Engineer: The target is the KEOPS complex Pcc1-like subunit from Halobaculum.

Target sequence: MPAPDAYDHRAVLRFPYPDQRRASVVHGAIAVEVGDIDDERSTAAVDRAGDTVEVTVRARDLVALRAGVNTWTRLVETAETVAATAER

Starting minibinder sequence: NYVIFLRLLLKGKRRMLITITINRANEEEVMEFVLELISDMFEIEENEDEDALEELMDSGAVEIEIEIEA

Predicted starting complex, target first:
Amino acid sequence: MPAPDAYDHRAVLRFPYPDQRRASVVHGAIAVEVGDIDDERSTAAVDRAGDTVEVTVRARDLVALRAGVNTWTRLVETAETVAATAER
Amino acid sequence: NYVIFLRLLLKGKRRMLITITINRANEEEVMEFVLELISDMFEIEENEDEDALEELMDSGAVEIEIEIEA
């Protein structure tokens, strides 16, 4: 039964920034990756709430959850580095 | 169900907060998941990960709270 409820595990990653401009830059940079990283075992969504970028990863098993969290954490770190460089 | 709250200070300066909801796992599986995840984020070798986690918690780089919800 391949329902939306088939994902048993969820992780919400929150990345706070000094201001909304930085958060918006990071959010925009990673939002383009939504759907490209998903597979049968995991999916992700990206949002921004003020100064915080939020990534929600859902996965069928703990191995997939850990992989998704690691992947999105590294994508955000890359986006942060690019954003910091562009501001200089 | 387990709900895990992580507060991490990565690379000495980048804060992130993680809220994890795990269903259909026992306590051993949950603890292993948390240890492995933190080891990945701080790039710790698995054979030394428990000692390294203790040091991270002592320094304040990692804060962990685990709740059991029915």

Analyst: Every structure and binding outcome here is computed, not measured.

Engineer: How does the binder mutant L10->N + F33->I rank against the starting design?

Analyst: Below it in predicted binding. F33, on the binder's first helix, rests against target L62, L65 and R66, while isoleucine reaches only R66. Loop residue 10 loses a faint touch on target E77, and binder M16 leaves target T73. The shrunken hydrophobic contact at 33 is the likelier cause, and the starting design remains the current lead.

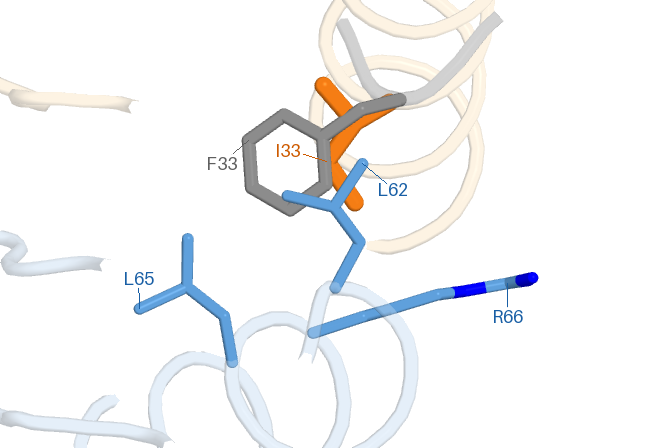
F33->I beside target L62, L65 and R66, with the old side chain gray, the new one orange and target residues blue. The close-ups each come from a single predicted structure, whose polar contacts are dashed; the discussion ignores those that don't recur across predictions.

Engineer: Does L37->K + D40->S sacrifice binding strength?

Analyst: Yes, the predicted loss is large. On that same helix, L37 lies against target V69, and D40 forms a salt bridge with target R66 and a hydrogen bond with target N70. The mutant cannot be placed reliably, so its contacts are unknown. Adding a positive charge and removing a negative one near an arginine is plausibly unfavorable.

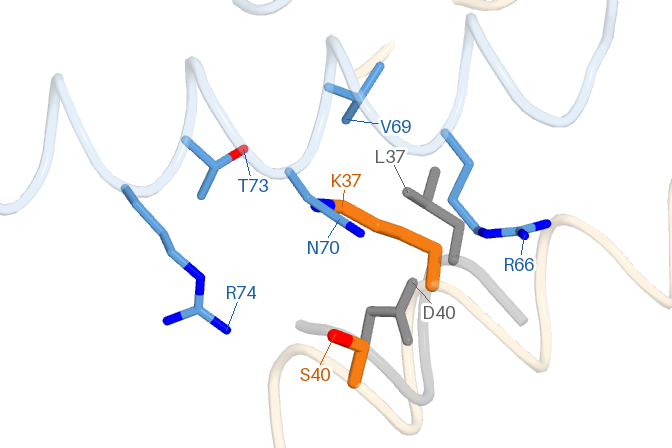
L37->K + D40->S with target R66, V69, N70, T73 and R74.

Engineer: Is I22->M + L37->Q predicted to strengthen or weaken binding?

Analyst: To weaken it greatly. Methionine at 22, in the binder's second strand, still meets target L62. Glutamine keeps the contact with target V69 and adds a hydrogen bond to target N70, so lost contacts don't explain this. A polar amide may be a poor replacement for leucine against valine.

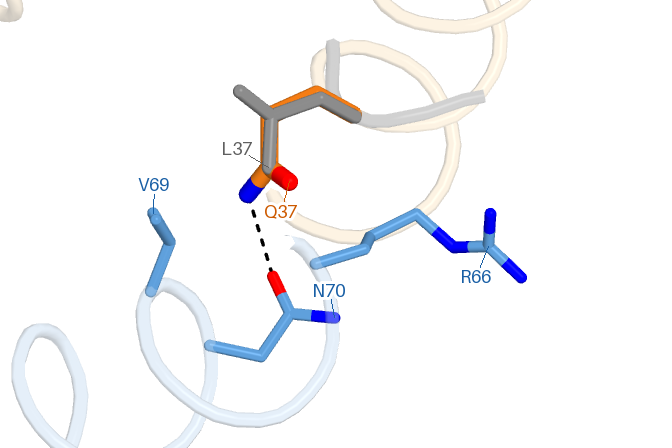
L37->Q with target R66, V69 and N70.

Engineer: How does I20->T + E29->P compare with the current lead in affinity?

Analyst: It is predicted to fall far short. Strand residue I20 sits against target A11, whereas the smaller, polar threonine only grazes target R10, A11 and L65. Position 29 brushes target L62 either way, but proline could disturb the binder's first helix. Either substitution could be responsible.

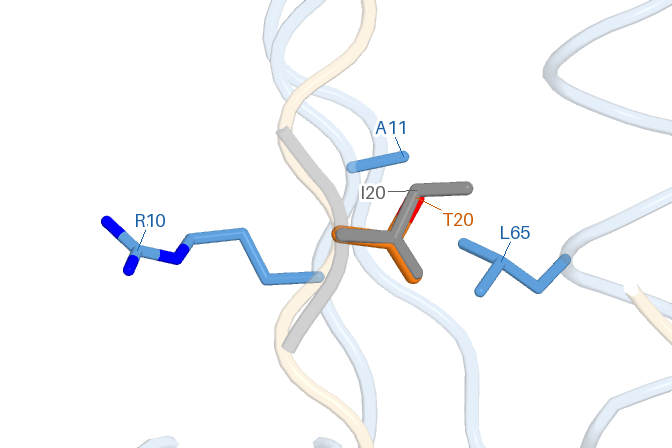
I20->T with target R10, A11 and L65.

Engineer: Describe how T19->Y + I22->H binds relative to the current lead.

Analyst: Much more weakly, in the prediction. T19 pairs its backbone with target V12 and hydrogen-bonds to target R14, and tyrosine keeps neither bond. Histidine gives up the contact of I22 with target L62 and only skims target H9. Binder N23 also loses its backbone bond to H9, suggesting that the pairing between binder and target strands is loosening.

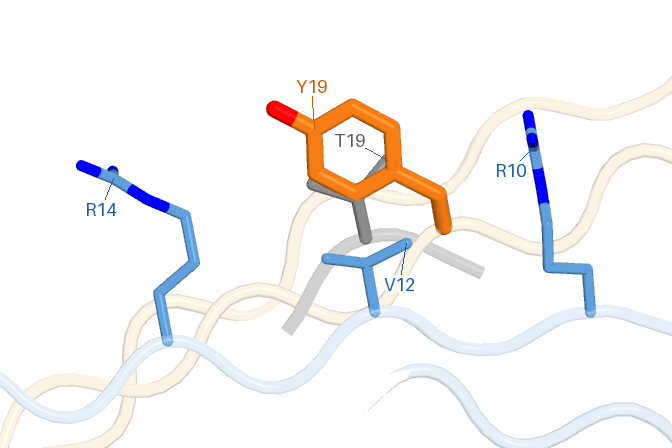
T19->Y with target R10, V12 and R14.

Engineer: What does F33->H + D40->S do to the interaction?

Analyst: It is predicted to loosen it severely, leaving no trustworthy bound arrangement. A more polar ring replaces the one covering target L62 and L65, and serine cannot reproduce the salt bridge from D40 to target R66. Both substitutions plausibly undermine the helix's hold.

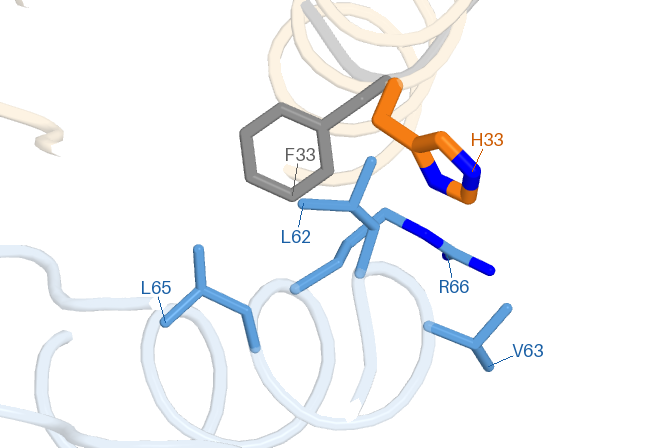
F33->H with target L62, V63, L65 and R66.

Engineer: Where does N23->H + L37->D rank against the current lead?

Analyst: Far below it in predicted binding. N23, in the loop after the second strand, hydrogen-bonds to target D8 and H9. The mutant's placement is too uncertain to tell whether histidine does too. Aspartate at 37 would bring a charge to the nonpolar target V69, which is probably costly.

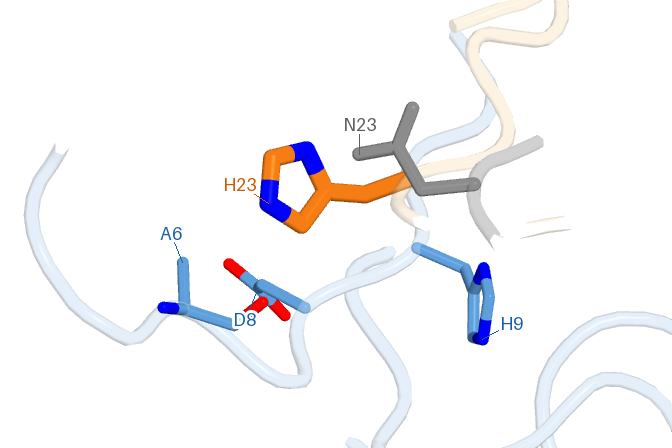
N23->H with target A6, D8 and H9.

Engineer: Does F33->W + E36->R cost any binding strength?

Analyst: No, predicted strength is preserved, though without a gain the current lead stays. Tryptophan covers target L62, L65 and R66 as phenylalanine does, and adds a hydrogen bond to the L62 backbone. Arginine at helix position 36 forfeits the salt bridge to target R66, while binder R14 gains contact with target E77. Gains and losses may cancel, or that bridge may matter little.

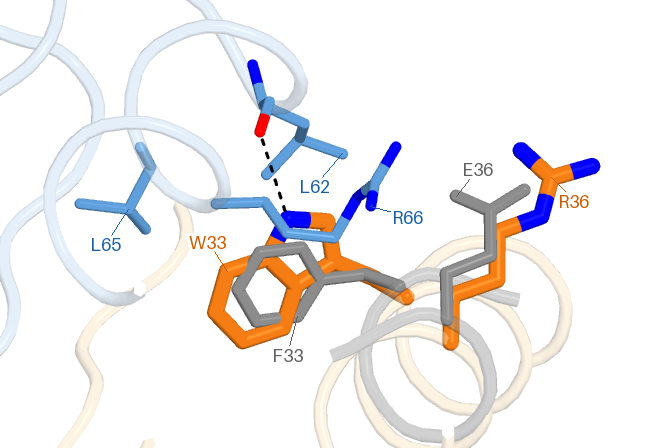
F33->W + E36->R with target L62, L65 and R66.

Engineer: Should F33->M + L37->F strengthen or weaken binding?

Analyst: It is predicted to weaken it sharply. Phenylalanine at 37 extends beyond target V69 to L65 and R66, but methionine at 33 keeps only a glancing contact with target L62. Binder N23 also loses its backbone bond to target H9. A ring at 37 apparently cannot stand in for one at 33, and may itself crowd the interface.

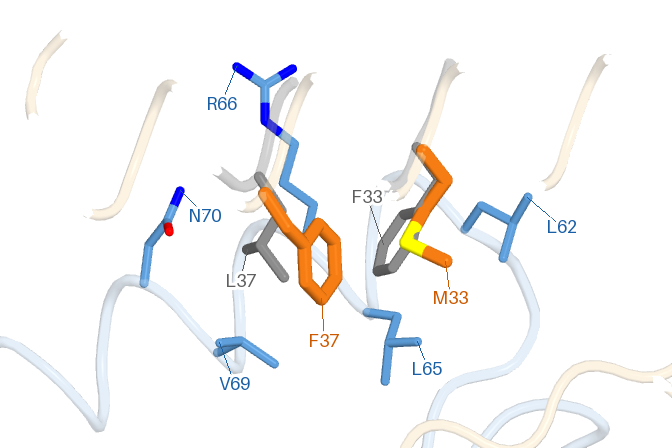
F33->M + L37->F with target L62, L65, R66, V69 and N70.

Engineer: How does the affinity of K11->A + L17->M compare with the current lead's?

Analyst: The predictions match closely, so neither substitution is kept. Alanine removes the salt bridge from loop residue K11 to target E77, and binder M16 slips off target T73. Methionine at strand position 17 retains the backbone bond to target R14 and adds contact with that residue and target P16. The lost contacts seem dispensable, unless methionine is compensating.

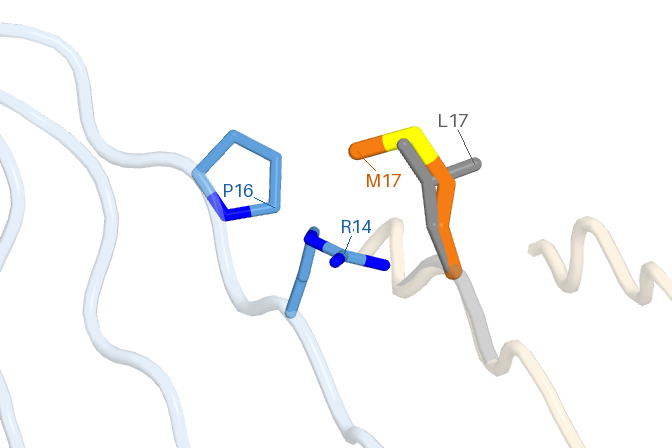
L17->M with target R14 and P16.

Engineer: How does K11->I + I20->V bind beside the current lead?

Analyst: More weakly, as modelled. The salt bridge to target E77 and the contact between binder M16 and target T73 vanish again, while binder L17 gains contact with target R14. Those losses were tolerated in the previous mutant, which casts suspicion on valine. It still meets target A11, but with one carbon fewer it may fill the space less well.

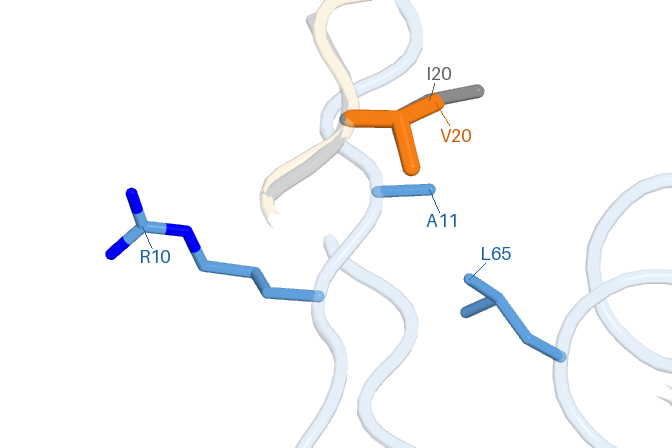
I20->V with target R10, A11 and L65.

Engineer: Say what I22->Q + N23->Y does to the interaction.

Analyst: It loosens it greatly in the prediction. Tyrosine still leans on target D8, but the hydrogen bonds that N23 makes to target D8 and H9 are gone. Glutamine still reaches target L62, though it offers that leucine a polar partner. Both could destabilize this end of the strand pairing.

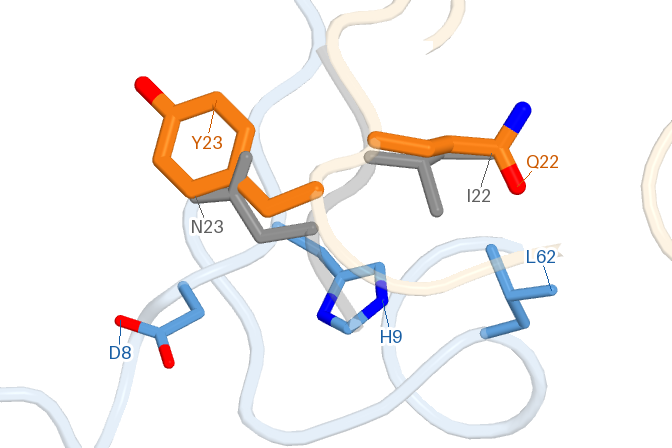
I22->Q + N23->Y with target D8, H9 and L62.

Engineer: How should I20->F + A25->R be ranked against the current lead?

Analyst: Below it for predicted binding. Phenylalanine touches target L65 as well as A11, and binder R24 gains a hydrogen bond to target H9. Arginine at loop position 25 loses only alanine's faint contact with target L62. The contacts don't account for the drop, though the ring may be too bulky for this spot.

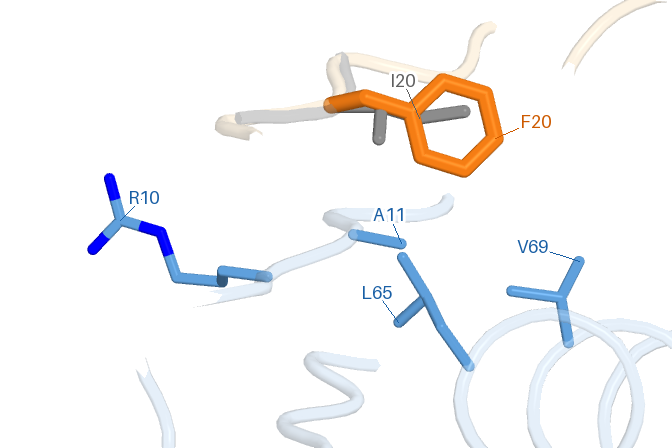
I20->F with target R10, A11, L65 and V69.

Engineer: Is binding strength sacrificed with I18->A + R24->Q?

Analyst: Yes, predicted strength falls. Strand residue I18 nestles against target L13, which alanine can scarcely reach. Glutamine removes the salt bridge from loop residue R24 to target D8, and binder M16 again leaves target T73. A hydrophobic contact and a charge pair go together, so their shares can't be separated.

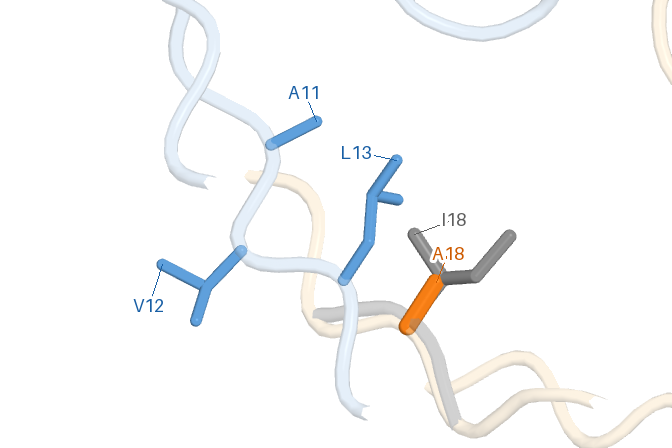
I18->A with target A11, V12 and L13.

Engineer: Is I20->Y + F33->Y expected to strengthen or weaken binding?

Analyst: It is predicted to weaken it drastically, with no dependable structure of the complex. The original side chains face nonpolar target residues, A11 for I20 and L62 and L65 for F33. The new hydroxyls may lack hydrogen-bond partners there, and position 20 also gains considerable bulk.

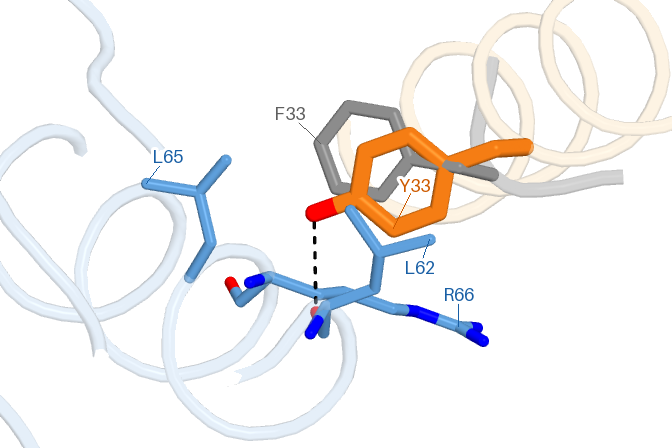
F33->Y with target L62, L65 and R66.

Engineer: How does R15->P + M41->Q compare in affinity with the current lead?

Analyst: It is predicted to outperform it, and becomes the current lead. Loop residue R15 only skirts the target, whereas proline settles against target P16 and may stiffen the approach to the strand. On the helix, M41 grazes target V69, N70 and T73, while glutamine hydrogen-bonds to N70, amide to amide. Binder K13 also gains a salt bridge to target E77, and binder R14 meets target F15. Either substitution or both could drive the gain.

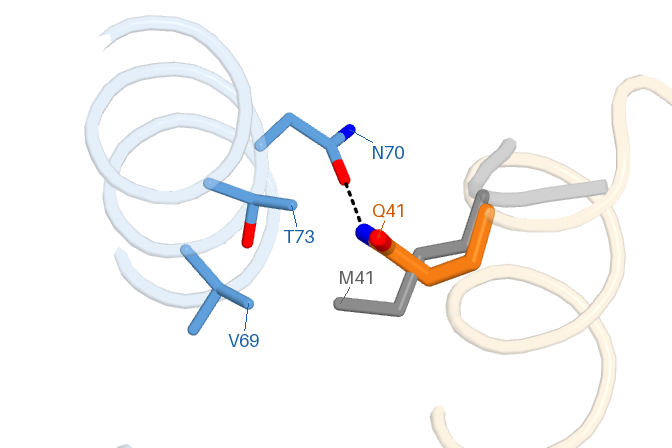
M41->Q with target V69, N70 and T73.

Engineer: Describe how N23->K + A25->K binds compared with this new lead.

Analyst: More tightly, by prediction, so both substitutions join P15 and Q41 in the current lead. Lysine at 23 gives up asparagine's side-chain hydrogen bond to target D8, but still rests on it and preserves the backbone bonds to target D8 and H9. Its charge may also suit the aspartate. Lysine at 25 lies along target H9 and L62, where alanine offers only a slight touch on L62. Length alone seems insufficient, since arginine at 25 made no lasting contact in its mutant.

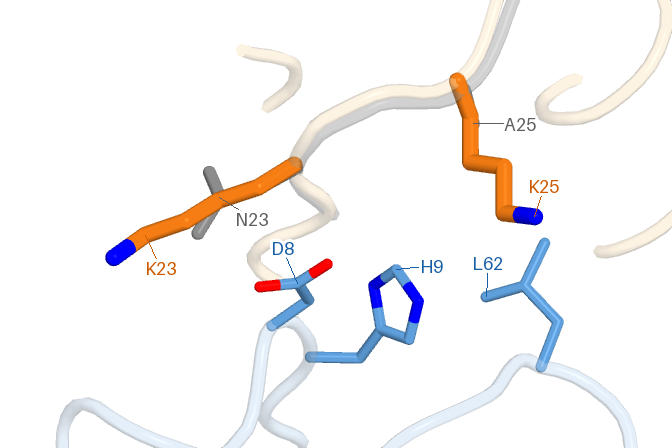
N23->K + A25->K with target D8, H9 and L62.

Engineer: What does L17->F + E67->I do to the interaction?

Analyst: Nothing notable. The predicted interaction holds, and the current lead is unchanged. Phenylalanine keeps the backbone bond to target R14 and adds contact with target P16, much as methionine does, so position 17 seems to serve mainly through its backbone. Position 67, in the binder's third strand, has no persistent target contact with either residue.

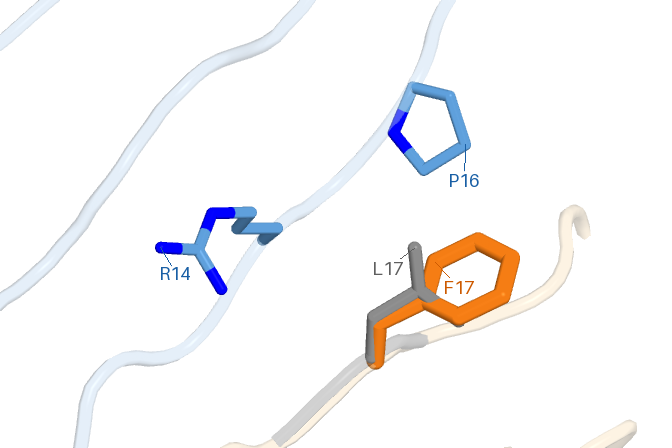
L17->F with target R14 and P16.

Engineer: Which design is best overall?

Analyst: The one carrying R15->P + N23->K + A25->K + M41->Q. It is predicted to bind better than the starting design, and its interface is modelled with confidence.

Final sequence: NYVIFLRLLLKGKRPMLITITIKRKNEEEVMEFVLELISDQFEIEENEDEDALEELMDSGAVEIEIEIEA

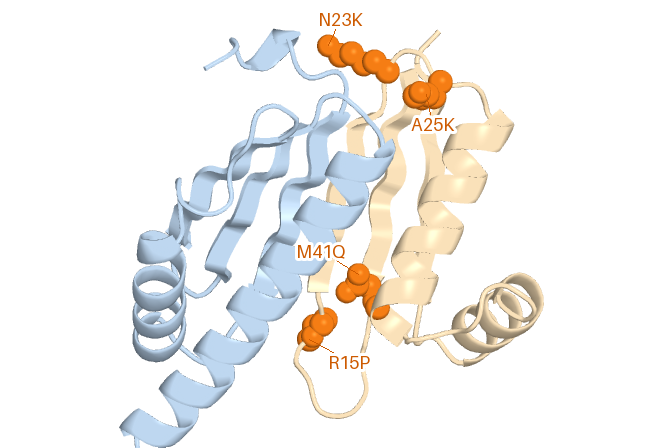
The whole final complex, with the target pale blue, the binder pale orange and the side chains that differ from the start as orange spheres.

Engineer: What does this target want from a binder?

Analyst: The predictions favor a strand that pairs with the target's strand, plus a helix laid against the target's helix. Binder positions 17, 19, 21 and 23 make backbone bonds to target R14, V12, R10 and D8. Between them, isoleucines at 18, 20 and 22 meet target L13, A11 and L62. On the helix, the preference is for phenylalanine or possibly tryptophan at 33 over target L62 and L65, leucine at 37 against target V69, and D40 and Q41 to engage target R66 and N70.

Both gains come from the loops and the interface's rim: P15 together with Q41, and K23 together with K25. Positive side chains at binder 13, 14 and 24 complement target E77, E80 and D8, while positions 11, 17, 36 and 67 appear more forgiving.

The predictions argue against resizing the three isoleucines, putting polar or charged groups at 20, 22 or 37, using smaller or more polar residues at 33, and placing rings at 19 or 23. Because every mutant carries two substitutions, these preferences for single positions remain inferences.